# Substitutions in a minibinder for a dinitrogenase cofactor biosynthesis domain

The target is an archaeal dinitrogenase iron-molybdenum cofactor biosynthesis domain-containing protein.

Target sequence: MTNKVGIPVNGSNVSGPGEGTEIHIFEVENTKYKLVESYENPAIKATSTRGIHMLKSVLSKNVNAIIVSEIGAPGVNFLKNKIKIYYANNMNENEAMEFYINSKLEEITVATHESPHHDGNTHKL

Starting binder sequence: QLFREFSPEMAQQLAEMYRRDPDGFWRWYQRMQRRLRREGSEEARELMRFIREITLELMEEHRRQQ

Modelled complex:
Amino acid sequence: MTNKVGIPVNGSNVSGPGEGTEIHIFEVENTKYKLVESYENPAIKATSTRGIHMLKSVLSKNVNAIIVSEIGAPGVNFLKNKIKIYYANNMNENEAMEFYINSKLEEITVATHESPHHDGNTHKL
Amino acid sequence: QLFREFSPEMAQQLAEMYRRDPDGFWRWYQRMQRRLRREGSEEARELMRFIREITLELMEEHRRQQ
Repeated sequence: MTNKVGIPVNGSNVSGPGEGTEIHIFEVENTKYKLVESYENPAIKATSTRGIHMLKSVLSKNVNAIIVSEIGAPGVNFLKNKIKIYYANNMNENEAMEFYINSKLEEITVATHESPHHDGNTHKL
Repeated sequence: QLFREFSPEMAQQLAEMYRRDPDGFWRWYQRMQRRLRREGSEEARELMRFIREITLELMEEHRRQQ
């Protein structure tokens, strides 16, 4: 039973999809995990829809879940019925993976941030 | 203030709760995480970090006992 988890990071800290400099892919087997791939987040080079570029990239790695520190409604809607989204507030990636393998990360079903004036023209994921 | 709520006595109470009622601990943890996320202050982030550090130690201790 092997699954994969994608995490956008700044250094080792979990970030939002469009904000991470790298994407780290972990393989999970039972109660163990290992980093199997690390690559530049394509969102860095995107001029628009940065988070969507990250999400498309991580989906191409056949992950079963992602772990983020934040995600907007467009990102949640984009991933709906594709993979699960987990929330890791103020964690480094190793802490997040420890909570993930123990099934203790909160699953996101609604956006984690909304502008006080959300008029529907938010491009952030 | 929030910092006074996670004194050393609180750490001991969390450890006892984790051992005696793990499901209750995790329900409390999720509620506290949501509350502190909603507050969004630096103080709330520091409290959540403290709670998370204690929780990670409890999870590791549990793993060693198996």

All structures and effects on binding described here come from computational prediction rather than laboratory measurement.

## Step 1: p.Glu60Gln

How does p.Glu60Gln, in the binder's helix 3, change predicted binding?

Result: It leaves binding about as is. The starting design has no reliable placement on the target, and the uncharged Gln60 only grazes the target's Glu98. The starting design remains the incumbent, the best design so far.

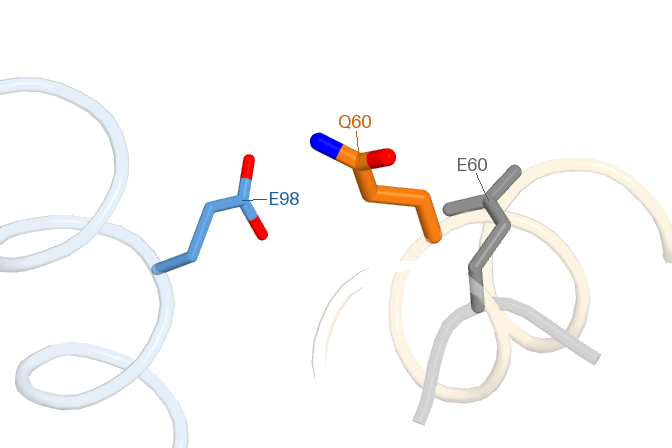
Close-up of p.Glu60Gln, with the old side chain gray, the new one orange and the target's Glu98 blue. Here and below, any dashes link polar atoms that lie close in one sampled model; the discussion ignores those that don't recur across predictions.

## Step 2: p.Ile51Arg

In predicted binding, is the helix 3 variant p.Ile51Arg an improvement or a regression?

Result: A regression, so Ile51 stays. Neither design docks reliably, leaving no contacts to explain it. A charge in place of a hydrophobic side chain may disturb the binder's own packing.

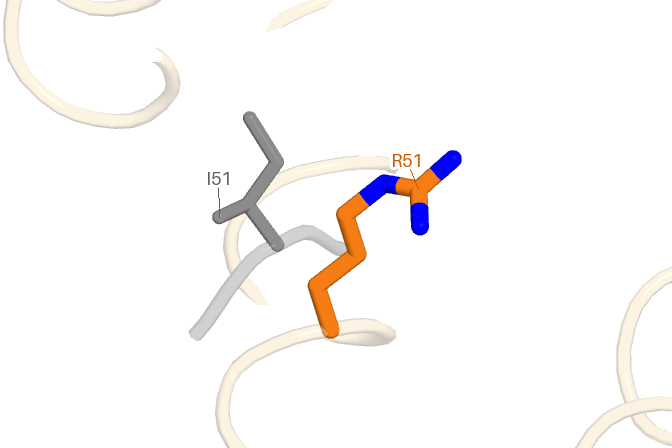
Close-up of p.Ile51Arg, with no target residue near enough to draw.

## Step 3: p.Arg45Gln and p.Arg52Tyr

Do p.Arg45Gln and p.Arg52Tyr together make a better predicted binder?

Result: No, a worse one, and both are dropped. Helix 3 loses two positive charges, but the pose remains uncertain and neither substitution can be blamed individually.

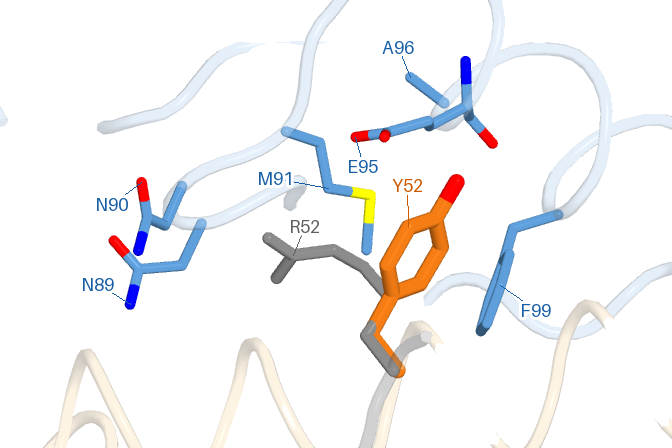
Close-up of p.Arg52Tyr with the target's Asn89, Asn90, Met91, Glu95, Ala96 and Phe99.

## Step 4: p.Arg34Lys and p.Arg45Asp

How do p.Arg34Lys and p.Arg45Asp change predicted binding?

Result: They leave it roughly unchanged. One preserves a charge in helix 2 and the other reverses a charge in helix 3, but no dependable pose emerges. The incumbent stands.

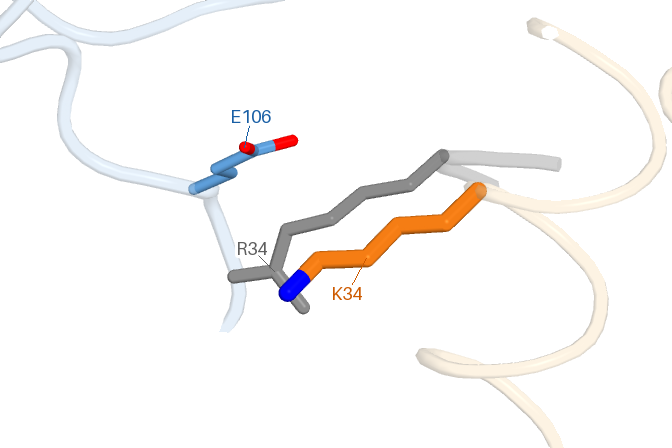
Close-up of p.Arg34Lys with the target's Glu106.

## Step 5: p.Met10Phe

Is p.Met10Phe predicted to improve on the incumbent or to fall behind it?

Result: Neither; it performs on par and is not kept. An aromatic ring in helix 1 leaves the binder's placement unresolved.

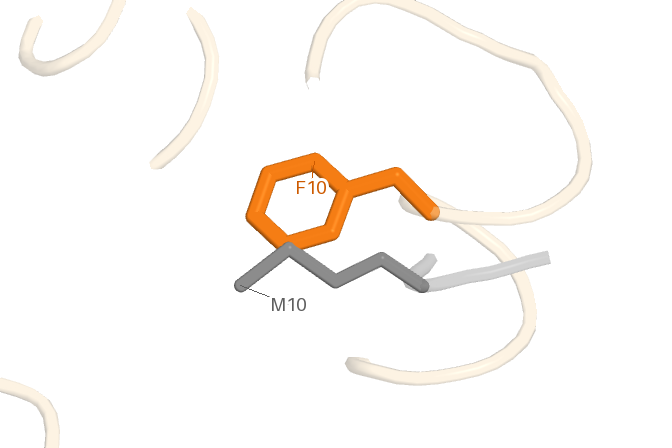
Close-up of p.Met10Phe, with no target residue in range.

## Step 6: p.Arg37Glu

Does p.Arg37Glu make this a better binder in the prediction?

Result: Yes, and the variant becomes the incumbent. The binder now settles into a defined pose, with Glu37 in helix 2 hydrogen bonding to and packing against the target's Tyr87 and Asn89. A carboxylate can accept hydrogen bonds from tyrosine's hydroxyl and asparagine's amide, which probably suits this site better than arginine, a donor.

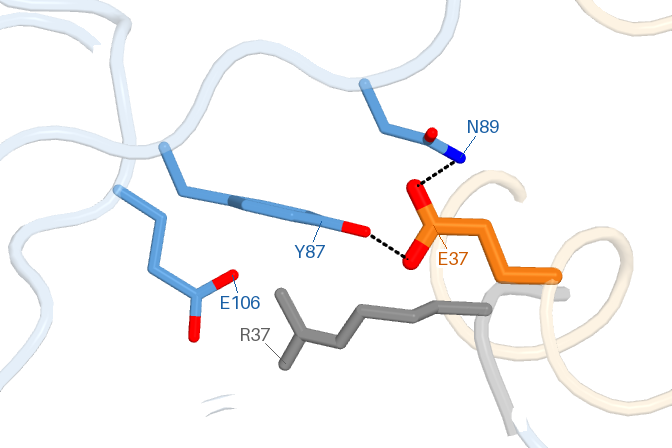
Close-up of p.Arg37Glu with the target's Tyr87, Asn89 and Glu106.

## Step 7: p.Trp26Glu

What does p.Trp26Glu do to predicted binding?

Result: It erodes binding severely, so Trp26 stays. From helix 2, the tryptophan rests against the target's Phe99 and Lys104; with glutamate, the pose becomes unreliable. A smaller, charged side chain presumably cannot replace that broad nonpolar surface.

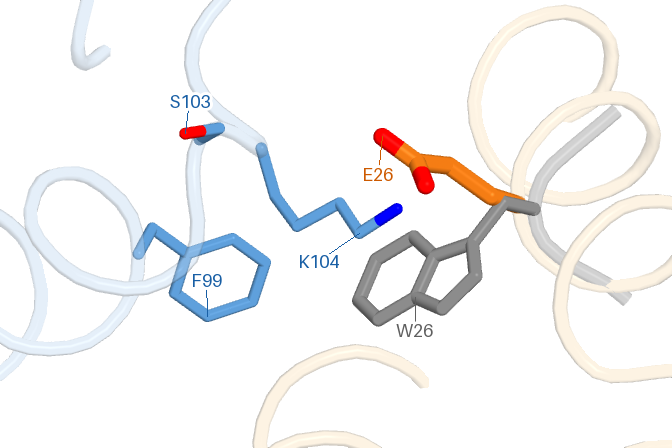
Close-up of p.Trp26Glu, overlaid on the incumbent's pose, with the target's Phe99, Ser103 and Lys104.

## Step 8: p.Met59His

For predicted binding, is p.Met59His an improvement or a regression?

Result: A large regression, and it is discarded. Met59 in helix 3 lies against the target's Phe99 and Asn102, whereas the histidine variant has no clear placement. A rigid, polar ring likely fits here less well than a flexible, hydrophobic chain.

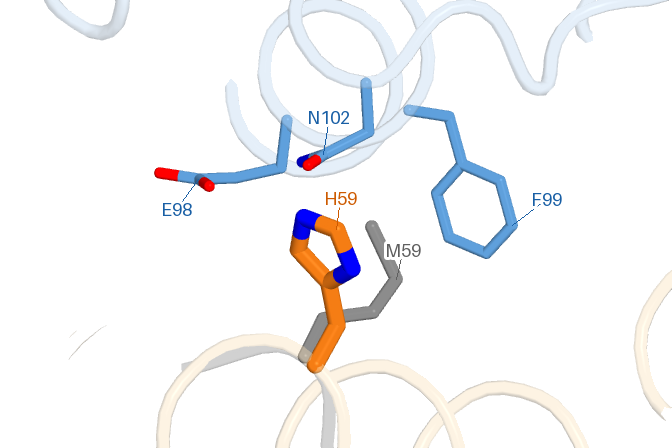
Close-up of p.Met59His, overlaid on the incumbent's pose, with the target's Glu98, Phe99 and Asn102.

## Step 9: p.Tyr29Asp

Does p.Tyr29Asp make a better predicted binder?

Result: No, a much worse one, so Tyr29 stays. This helix 2 residue also packs against the target's Phe99, and reliable docking is lost with aspartate. Trading an aromatic ring for a short, charged group probably leaves the phenylalanine poorly covered.

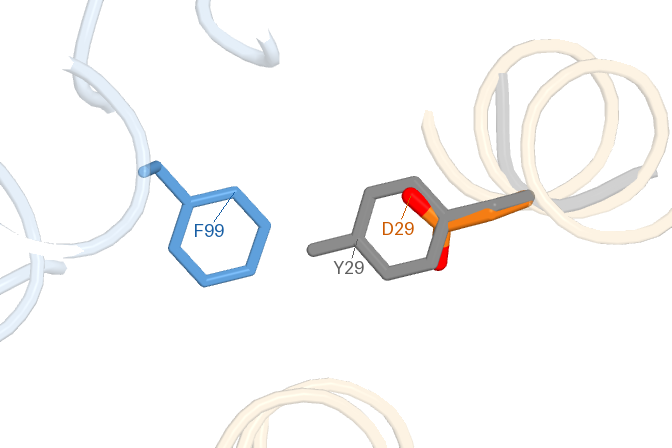
Close-up of p.Tyr29Asp, overlaid on the incumbent's pose, with the target's Phe99.

## Step 10: p.Tyr29Trp and p.Glu37Gly

How do p.Tyr29Trp and p.Glu37Gly affect predicted binding?

Result: They erode it, the pose turns uncertain, and neither is kept. Glycine has no side chain to bond with the target's Tyr87 and Asn89, while tryptophan adds bulk where tyrosine meets the target's Phe99. Either or both could be responsible.

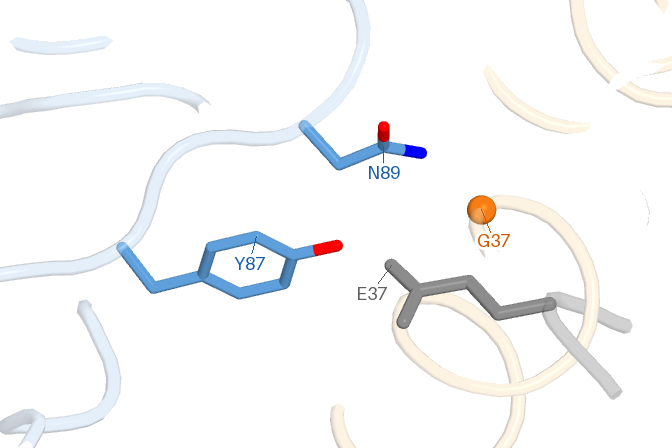
Close-up of p.Glu37Gly with the target's Tyr87 and Asn89.

## Step 11: p.Ile54Val

Is p.Ile54Val a predicted improvement or a regression?

Result: Neither; it performs on par, and the incumbent stands. This helix 3 position makes no lasting target contact with either side chain. Elsewhere, the binder's Arg45 loses a hydrogen bond to the target's Asn90, at no evident cost.

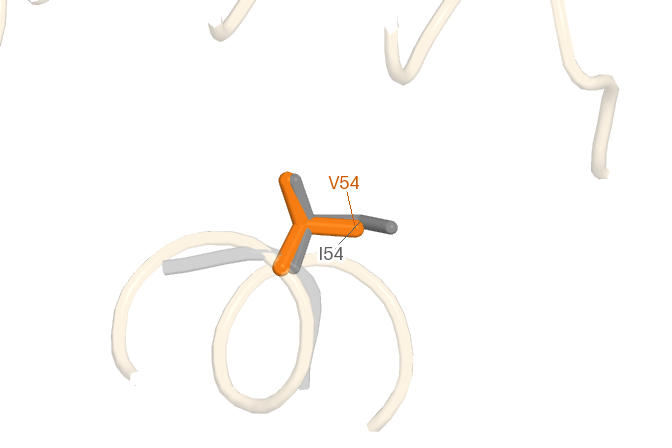
Close-up of p.Ile54Val, with no target residue near enough to draw.

## Step 12: p.Glu42Pro

Does p.Glu42Pro make this a better binder in the model?

Result: No, it is about the same and is not adopted. Neither glutamate nor proline at this helix 3 position steadily touches the target. The hydrogen bond from the binder's Arg45 to the target's Asn90 again disappears.

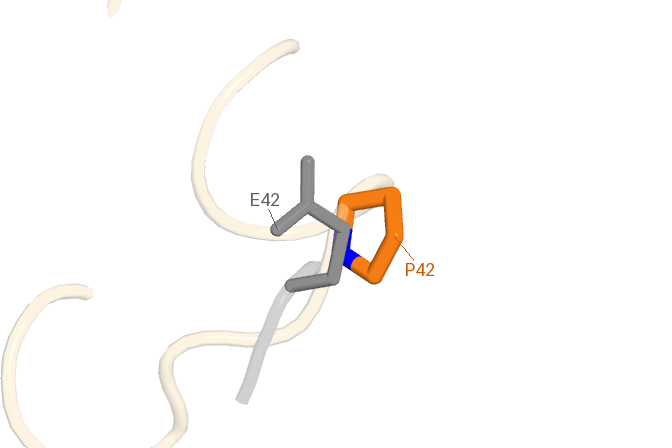
Close-up of p.Glu42Pro, with no target residue in range.

## Step 13: p.Arg52Tyr

How does p.Arg52Tyr alone change predicted binding?

Result: It boosts binding greatly, giving a new incumbent. Arg52 hydrogen bonds to the backbone of the target's Asn90, packs against Met91 and Phe99, and forms a salt bridge with Glu95. Tyr52 instead bonds to the backbone of the target's Asn89 and packs against Asn90, Met91 and Phe99.

The ring plausibly fits this partly hydrophobic surface better. Meanwhile, the binder's Arg49 takes over the bonds to the target's Glu95 and Asn90 backbone, and the binder's Arg45 gains a backbone hydrogen bond with Asn90. The step 3 variant also has Tyr52 but lacks Arg45 and Glu37, so the benefit appears to depend on context.

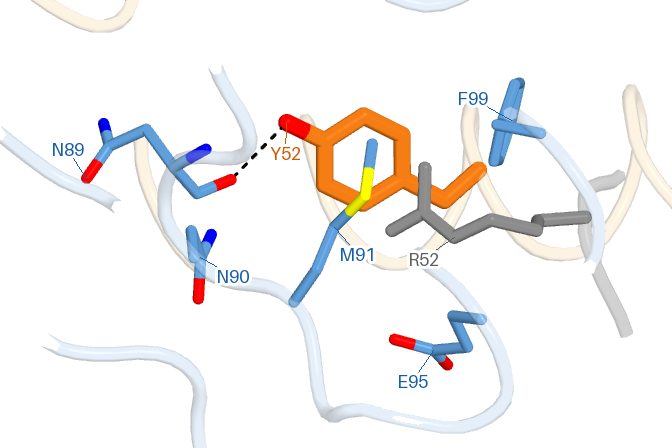
Close-up of p.Arg52Tyr with the target's Asn89, Asn90, Met91, Glu95 and Phe99.

## Step 14: p.Leu56Val

In predicted binding, is p.Leu56Val an improvement or a regression?

Result: A large regression, so Leu56 stays. From helix 3, leucine packs against the target's Glu95, Glu98 and Phe99, while the valine variant docks unreliably. Valine is shorter and less inclined to form a helix, which may matter in this sequence.

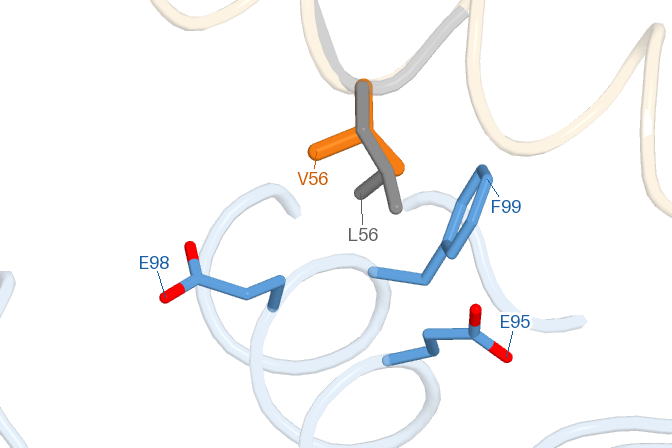
Close-up of p.Leu56Val, overlaid on the incumbent's pose, with the target's Glu95, Glu98 and Phe99.

## Step 15: p.Glu42Pro and p.Leu56Val

Do p.Glu42Pro and p.Leu56Val together make a better predicted binder?

Result: Yes, and both enter the incumbent. Val56 keeps leucine's contacts with the target's Glu95, Glu98 and Phe99, and the binder's Met59 now also reaches Glu98. Pro42 is the only difference from step 14, yet it has no steady target contact, so contacts do not explain the reversal. Proline often suits the start of a helix and may steady helix 3 enough to accommodate valine.

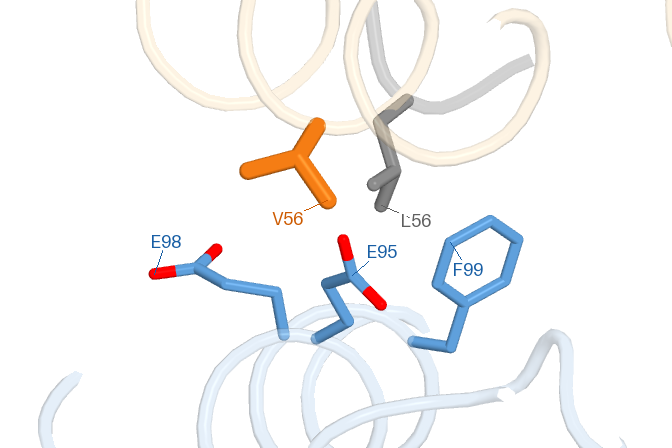
Close-up of p.Leu56Val with the target's Glu95, Glu98 and Phe99.

## Step 16: p.Trp26Phe

What does p.Trp26Phe do to predicted binding?

Result: It erodes binding sharply and is discarded. Trp26 packs against the target's Phe99 and Lys104, but phenylalanine leaves the pose in doubt. Taken with step 7, this suggests that the site needs tryptophan's large ring system, and aromatic character alone is not enough.

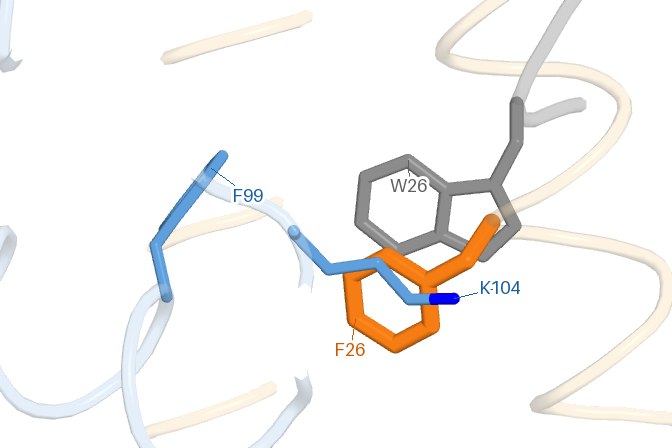
Close-up of p.Trp26Phe with the target's Phe99 and Lys104.

## Step 17: p.Glu60Gln

Against the present incumbent, is p.Glu60Gln a predicted improvement or a regression?

Result: An improvement, and it is kept. Glu60 places a negative charge beside the target's Glu98. Gln60 preserves the packing and hydrogen bonds to that residue, apparently turning repulsion into attraction. The same substitution probably makes little difference in step 1 because that binder has no settled pose in which to use it.

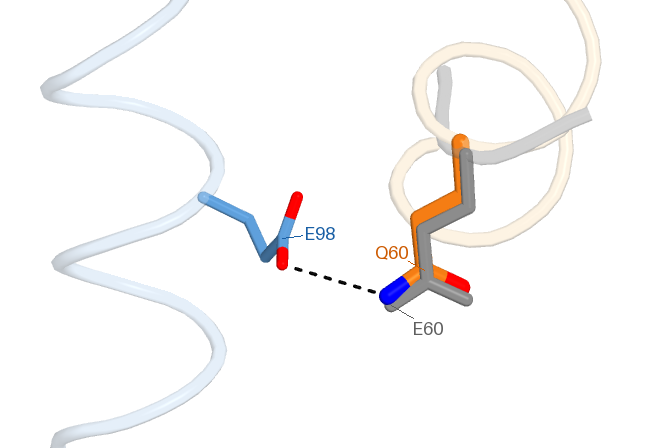
Close-up of p.Glu60Gln with the target's Glu98.

## The final design

The best design overall carries p.Arg37Glu, p.Glu42Pro, p.Arg52Tyr, p.Leu56Val and p.Glu60Gln. It has a confidently modelled interface and is predicted to bind far better than the start.

Final binder sequence: QLFREFSPEMAQQLAEMYRRDPDGFWRWYQRMQRRLEREGSPEARELMRFIYEITVELMQEHRRQQ

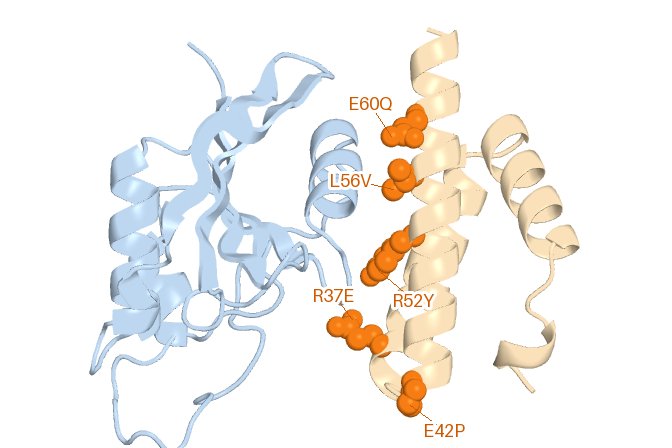
The whole final complex, with the target pale blue, the binder pale orange and side chains that differ from the start as orange spheres.

## What this target wants from a binder

The predictions favor aromatic and hydrophobic cover for the target's helical Phe99, supplied by the binder's Trp26, Tyr29, Tyr52, Thr55, Val56 and Met59. Tryptophan is preferred at 26, tyrosine at 29 and 52, and methionine at 59. Valine at 56 is favored only alongside Pro42.

Around that patch, the predictions favor matched polar partners. The target's Tyr87 and Asn89 suit a hydrogen bond acceptor such as the binder's Glu37, and its loop residue Asn90 bonds with the binder's Arg45 and Arg49. The acidic face suits positive or neutral donors: the binder's Arg49 pairs with the target's Glu95, and its Gln60 and Arg63 with the target's Glu98.

The models argue against shrinking binder position 26, putting acids at 26 or 29 or histidine at 59, and leaving a negative charge next to the target's Glu98. The binder's Glu53 still sits close to the target's Glu95, a similar pairing of like charges whose removal is untested.